Biochemist: The target is an ABC transporter substrate-binding protein from Escherichia coli: HNRSGEVALEKIVTANPAVIIAMNKRDADAILSSPQWASVDAVIHHRVYVNPKGMFWWCRETSEEALQFLWLAKTLYPARFADVDIRKETREFYRQFFGLTLSDAQMSDVLNPPR

The starting minibinder is: SRRRYSEFEIAELRYRLAIYIRIANRLVEDEEERRRFIDALERIYESRDRYRSIEEVFAAMTETIFRVMVLASKAEGLRYTFVLRFLLRLLRFQ

Predicted complex (target, then binder):
Amino acid sequence: HNRSGEVALEKIVTANPAVIIAMNKRDADAILSSPQWASVDAVIHHRVYVNPKGMFWWCRETSEEALQFLWLAKTLYPARFADVDIRKETREFYRQFFGLTLSDAQMSDVLNPPR
Amino acid sequence: SRRRYSEFEIAELRYRLAIYIRIANRLVEDEEERRRFIDALERIYESRDRYRSIEEVFAAMTETIFRVMVLASKAEGLRYTFVLRFLLRLLRFQ
Repeated sequence: HNRSGEVALEKIVTANPAVIIAMNKRDADAILSSPQWASVDAVIHHRVYVNPKGMFWWCRETSEEALQFLWLAKTLYPARFADVDIRKETREFYRQFFGLTLSDAQMSDVLNPPR
Repeated sequence: SRRRYSEFEIAELRYRLAIYIRIANRLVEDEEERRRFIDALERIYESRDRYRSIEEVFAAMTETIFRVMVLASKAEGLRYTFVLRFLLRLLRFQ
């Protein structure tokens, strides 16, 4: 149980990912400050990002799945997606499929969840 | 006829198709390979009535875009985004 979590961490550190997507800000901050992660390329270069959060996290096969792929692609390859305004894309998505008009503050909370 | 899926479901399919084509256009540098991915996505959409459910159409499109993301990560030397989903699952258990 607890040891399986330790084994999974060791495998992740060994894989040395260039980018880490965390489920929330608390986890991202813990990864960035933890000695256990300090040698990982993503941590060294501060490429630890927080997954967007609307009604639910964008990490599942939900209505947001396609938008999540666009966000992820831009996050990983920003130069190739310089013309993509992810805030505009997010606003249009929620208006079209949820009937919601997000304020600028709500948009920021979705794309950069404070918690 | 054309009533298997609701208008909302068709709008979802069209949204996914458009987004995934935009991603392929930006990530797949080889023109012939890019065309094959885009053609595959369009064929999934056009064949949507042959799938058992809209979820299976979604899954087929997801599989195609995953292949695009894998190709892009190898070409760029970045580690594969599939590891990111595994990392997210692990972090939830902490």

Structural biologist: Every structure and change in binding here is a computer prediction, with nothing measured at the bench.

Biochemist: What do R16G, L27W and E76W do? Binder R16 bonds to target T62 and E65, while L27 and E76 both meet target Y77 and R80.

Structural biologist: Predicted binding is about the same, so the parent sequence stays. W27 reaches target A73 and L76 as well, but G16 and W76 give up their salt bridges. Gains and losses may cancel.

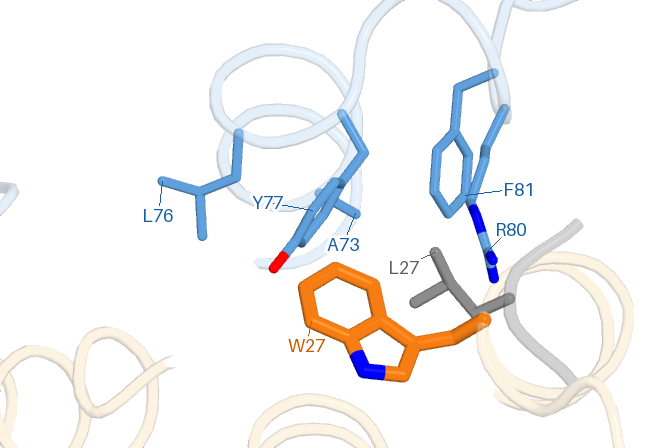
L27W by target A73, L76, Y77, R80 and F81, with the old side chain gray, the new orange and the target blue. In every panel, a dashed line is a polar contact in that particular model; the text goes by what most predictions agree on, which may be fewer bonds.

Biochemist: And F8Y, R16Q and L87I? F8 rests on target F97, R16 pairs with target E65, and L87 touches target I20.

Structural biologist: The modelled interaction holds level, and none is kept. The binder shifts, Y8 hydrogen-bonds to the F97 backbone, Q16 keeps only target A66, and I87 loses contact. The E65 bridge seems dispensable in this setting.

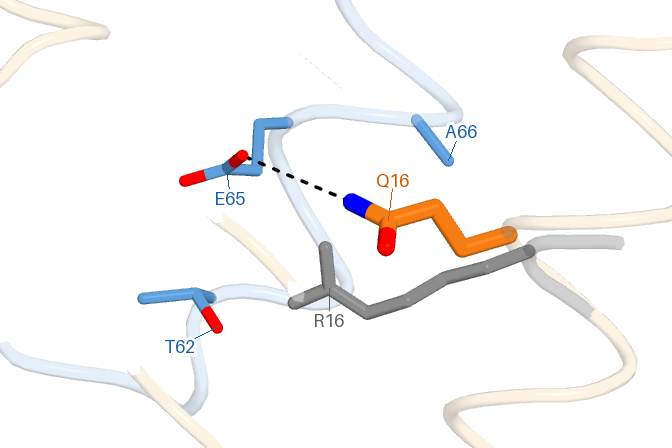
R16Q near target T62, E65 and A66.

Biochemist: How about A11F, I19T and T81L? In the first helix, A11 grazes target Q96 and F97, and I19 meets target A66 and L70. T81, on the first strand, has no lasting partner.

Structural biologist: This design is predicted to bind better and becomes the parent sequence. F11 lies against Q96 and F97, and T19 keeps the old contacts. In a shifted pose, L81 nestles among target I12, P17, I20 and W37, its backbone pairing with target V19 and I21. Strand pairing and buried hydrophobic surface probably help, though no change is isolated.

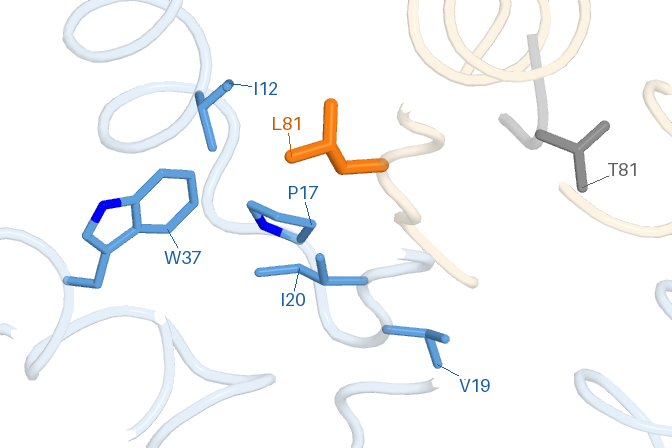
T81L among target I12, P17, V19, I20 and W37, with the old binder overlaid on the new pose.

Biochemist: What about Y20H and R26W? Y20 sits against target A66 and F69; R26 touches target F81 and pairs with target D83.

Structural biologist: The modelled interaction gets much weaker, so both are dropped. H20 loses F69, W26 trades the salt bridge for target V84, and binder I23 loses target A73 and F81. Either change could be loosening the helix's grip.

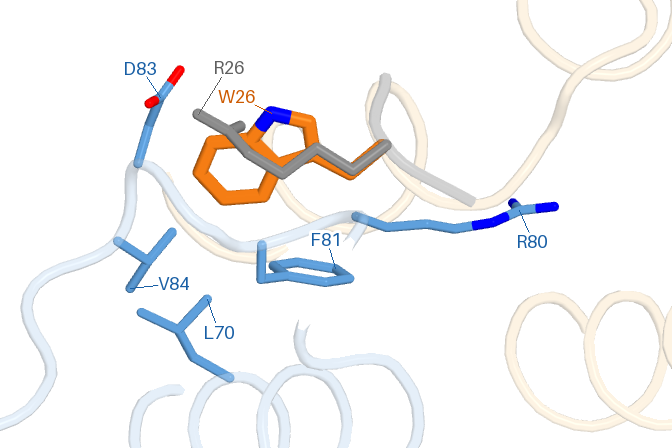
R26W beside target L70, R80, F81, D83 and V84.

Biochemist: Then E76D and Y80V? E76 meets target Y77 and R80, and binder Y80 covers target V19 and L76.

Structural biologist: Predicted binding hardly moves, and the parent sequence stands. D76 keeps the R80 bridge and hydrogen-bonds to Y77, while V80 retains L76. A smaller hydrophobic residue apparently suffices there.

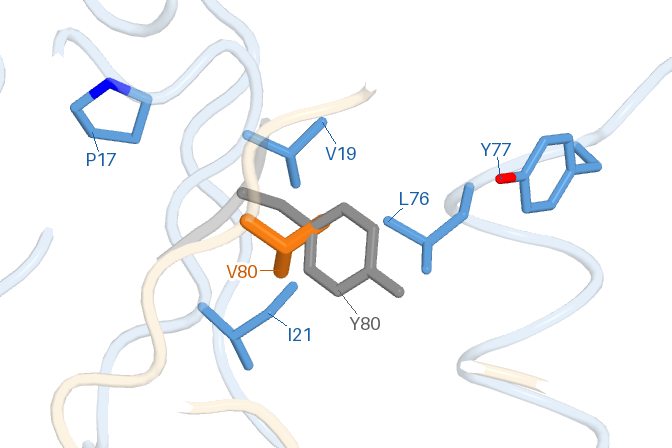
Y80V near target P17, V19, I21, L76 and Y77.

Biochemist: What of E29P and L87R? E29, in a loop, pairs with target R80, and L87 now just brushes target I21 and Q68.

Structural biologist: The model shows no real difference, so neither is adopted. Both new residues lack stable partners, suggesting that these positions contribute little.

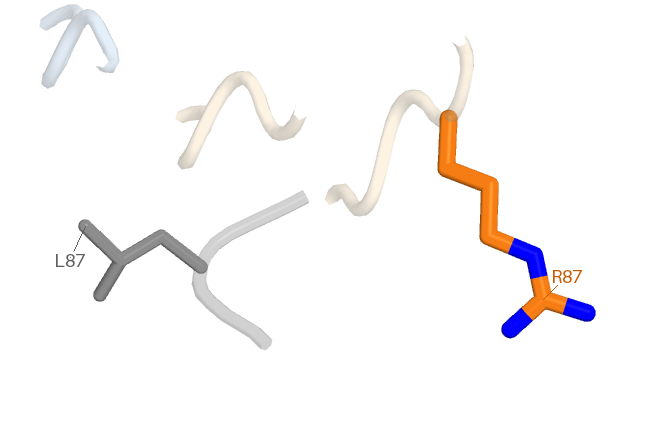
L87R, with the old binder overlaid on the new pose and no target residue near enough to draw.

Biochemist: How do Y15L, Y20L and L90M fare? Y15 spans target A66, F93 and F97, Y20 meets A66 and F69, and L90 has no regular contact.

Structural biologist: The design is predicted to bind worse and is set aside. L15 keeps only F93, L20 only F69, and M90 stays free. The binder shifts, and its R79 loses backbone pairing. Leucine may be too short to replace these rings.

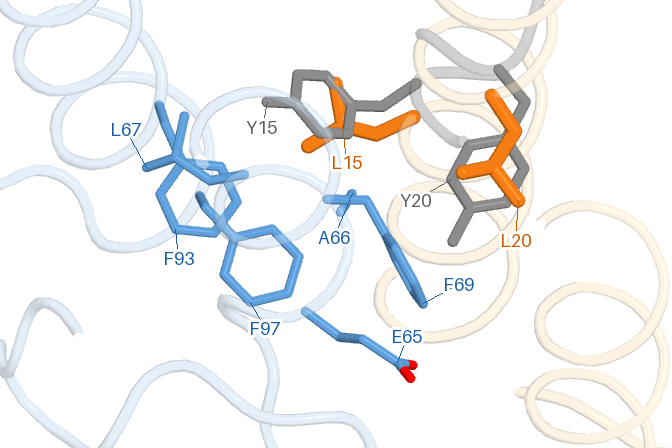
Y15L and Y20L facing target E65, A66, L67, F69, F93 and F97.

Biochemist: And L78M with F86G? Both are in loops, L78 against target L76 and Y77, F86 without a steady partner.

Structural biologist: The modelled interaction gets stronger, making this the parent sequence. M78 also reaches target V19, binder Y80 gains target L72, and binder L88 gains target I12. G86 makes no stable contact. Methionine's reach or glycine's flexibility could be seating the strands better.

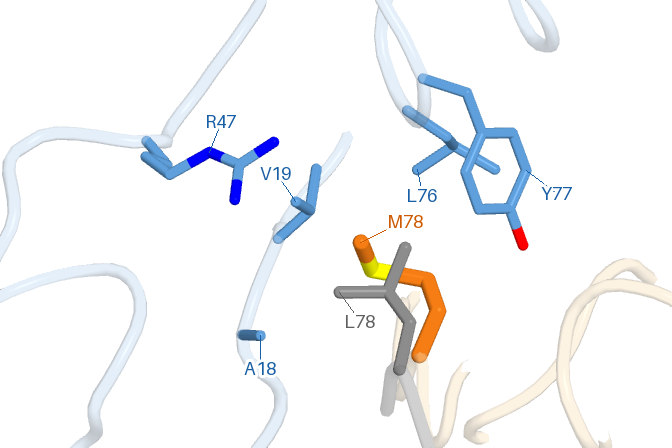
L78M near target A18, V19, R47, L76 and Y77.

Biochemist: What happens with Y20L and L81H? Y20 touches target A66 and F69; L81 fills the patch around target I12 and W37 and pairs with the target's strand.

Structural biologist: Predicted binding is worse, and the parent sequence remains. The pose moves, L20 loses A66, and H81 detaches. Like the original threonine, histidine may be too polar for this patch, though Y20L could share the blame.

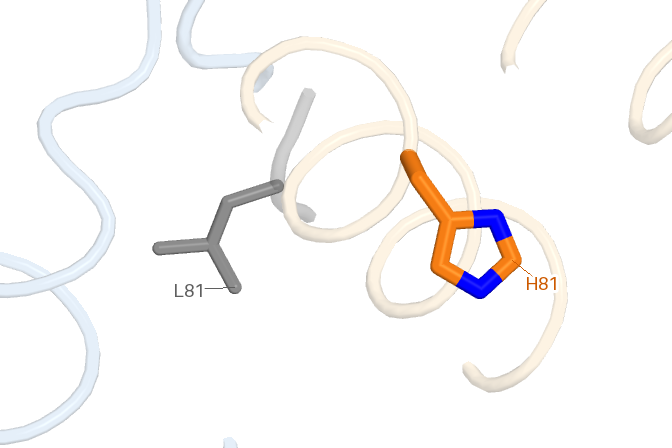
L81H, with the old binder overlaid on the new pose and no target residue within drawing range.

Biochemist: What about R16H and V83M? R16 pairs with target E65, and V83's backbone bonds to target I21 and M23.

Structural biologist: The modelled interaction weakens, so neither stays. H16 loses the bridge; M83 reaches target I31 but releases M23. Valine's preference for strands may matter here.

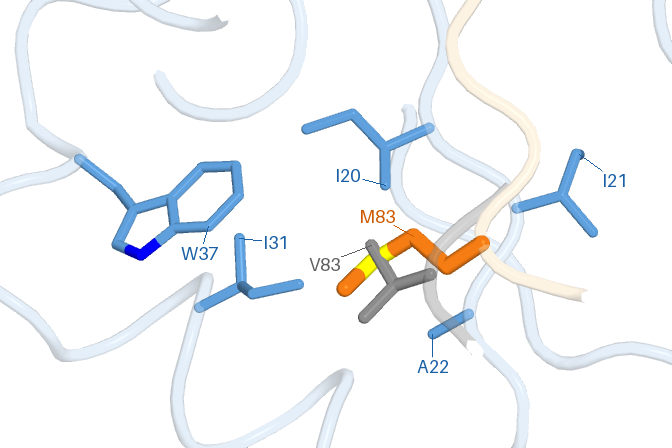
V83M by target I20, I21, A22, I31 and W37.

Biochemist: And F8W, Y80E and V83T? F8 touches target F97, Y80 covers target V19, L72 and L76, and V83 pairs with the target's strand.

Structural biologist: This one is predicted to bind worse and is discarded. W8 keeps F97, but E80 and T83 lose contact as the binder shifts. A charge probably suits that hydrophobic surface less than tyrosine or valine does.

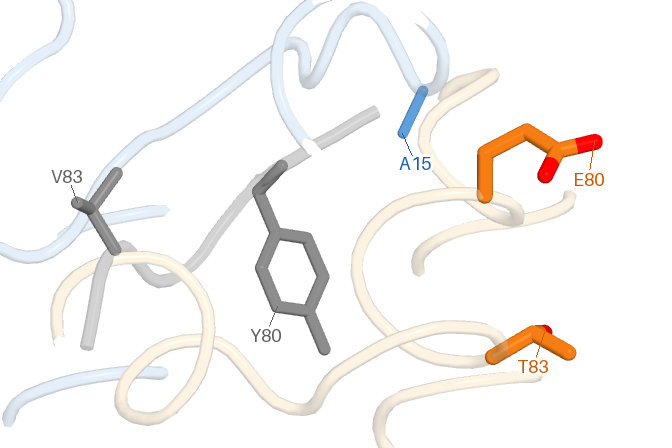
Y80E and V83T with target A15, the old binder overlaid on the new pose.

Biochemist: How about Y15P, I65S and L84F? Y15 spans target A66, F93 and F97, I65 in the third helix meets target F69, and L84 meets target M23.

Structural biologist: The modelled interaction is weaker, leaving the parent sequence in place. S65 and F84 keep their partners, but P15 holds only F97, which binder F8 loses. Proline, like leucine, covers less than tyrosine, and may also distort the helix.

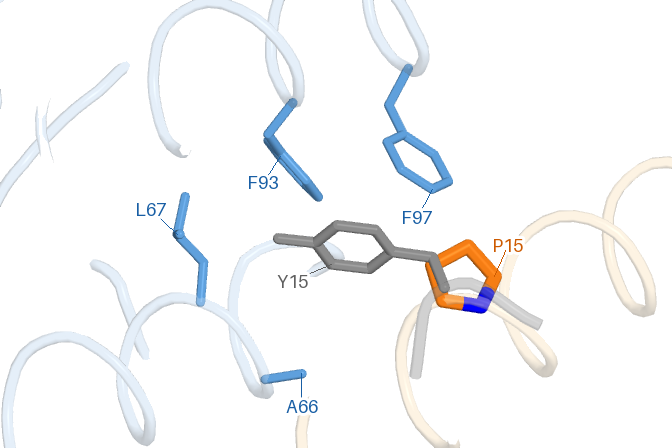
Y15P near target A66, L67, F93 and F97.

Biochemist: What do R16H and I65V do together? The old residues meet target E65 and F69, respectively.

Structural biologist: They are predicted to bind worse and aren't kept. V65 still touches F69, but the E65 bridge goes, and binder M78 loses target V19. Earlier designs tolerate losing that bridge, so it is an uncertain explanation.

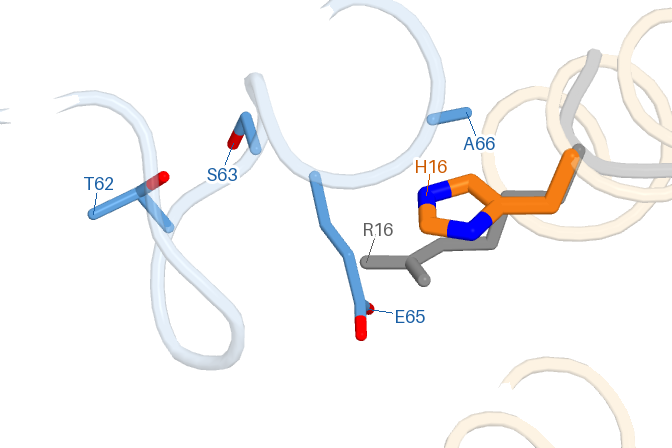
R16H beside target T62, S63, E65 and A66.

Biochemist: And R16M with F82R? R16 pairs with target E65, and F82 lies against target I21 and L72.

Structural biologist: Predicted binding drops, so the parent sequence holds. M16 keeps only target A66, and R82 merely skims I21 and nearby residues. A charge likely fits poorly where the ring sat, though the lost bridge may contribute.

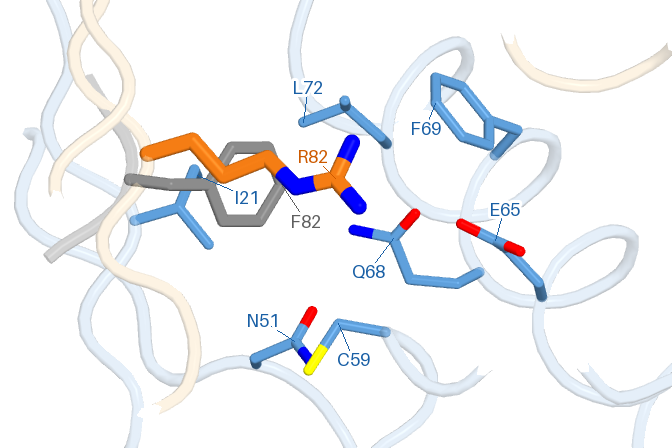
F82R among target I21, N51, C59, E65, Q68, F69 and L72.

Biochemist: What of R22K, I23Y and L88V? R22 pairs with target E89, I23 meets target F69, L70 and F81, and L88 touches target A8 and I12.

Structural biologist: The modelled interaction gets weaker, and none carries forward. K22 preserves the bridge. Y23 swaps L70 and F81 for target A73, and V88 touches target S4 instead. Tyrosine may be too bulky, or valine too short.

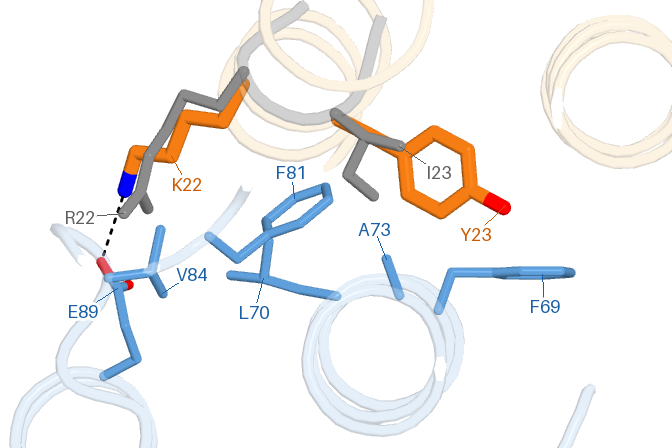
I23Y and R22K near target F69, L70, A73, F81, V84 and E89.

Biochemist: And L27H, R79V and F82M? L27 meets target Y77 and F81. R79 bonds to the target backbone at A15, N16, A18 and V19 and pairs with target D41. F82 touches target I21 and L72.

Structural biologist: The design is predicted to bind worse and is passed over. H27 adds a hydrogen bond to target R80, but V79 retains only A18 and target P17, and M82 loses L72. Valine cannot supply arginine's polar bonds, which plausibly contributes.

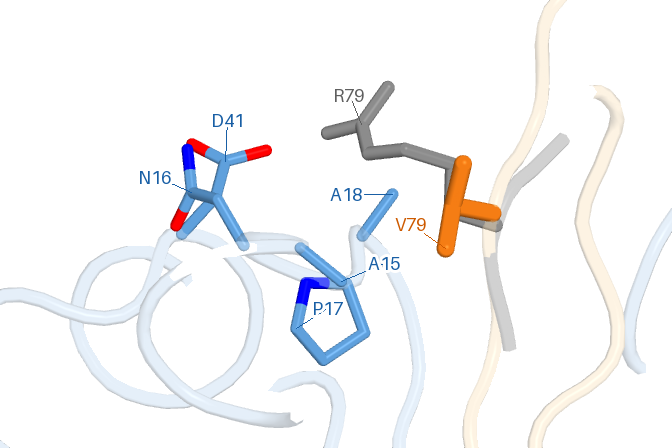
R79V by target A15, N16, P17, A18 and D41.

Biochemist: Which design comes out best?

Structural biologist: The one carrying A11F, I19T, T81L, L78M and F86G, predicted to bind better than the start: SRRRYSEFEIFELRYRLATYIRIANRLVEDEEERRRFIDALERIYESRDRYRSIEEVFAAMTETIFRVMVLASKAEGMRYLFVLRGLLRLLRFQ

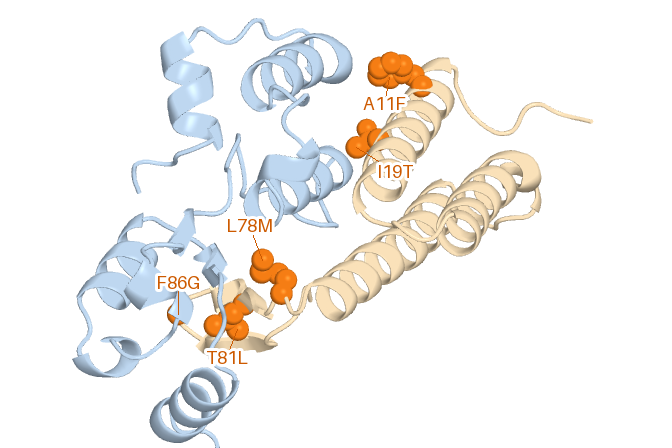
The final complex, target pale blue and binder pale orange, with changed side chains as orange spheres.

Biochemist: So what does this target want?

Structural biologist: The predictions favor two mainly hydrophobic contact areas, though grouped changes leave individual roles uncertain. Against the target's helices, they favor aromatic binder residues at 8, 11, 15 and 20, with isoleucine at 23 and 65. Along target V19 to M23, they favor a paired strand with hydrophobic M78, Y80, L81, F82 and V83. Binder R16, R22, R26 and R79 supply salt bridges to target E65, E89, D83 and D41, while binder positions 29, 76 and 87 look tolerant. They argue against shrinking the tyrosines at 15 and 20, putting proline in the first helix, or placing polar or charged side chains at binder positions 80 to 83.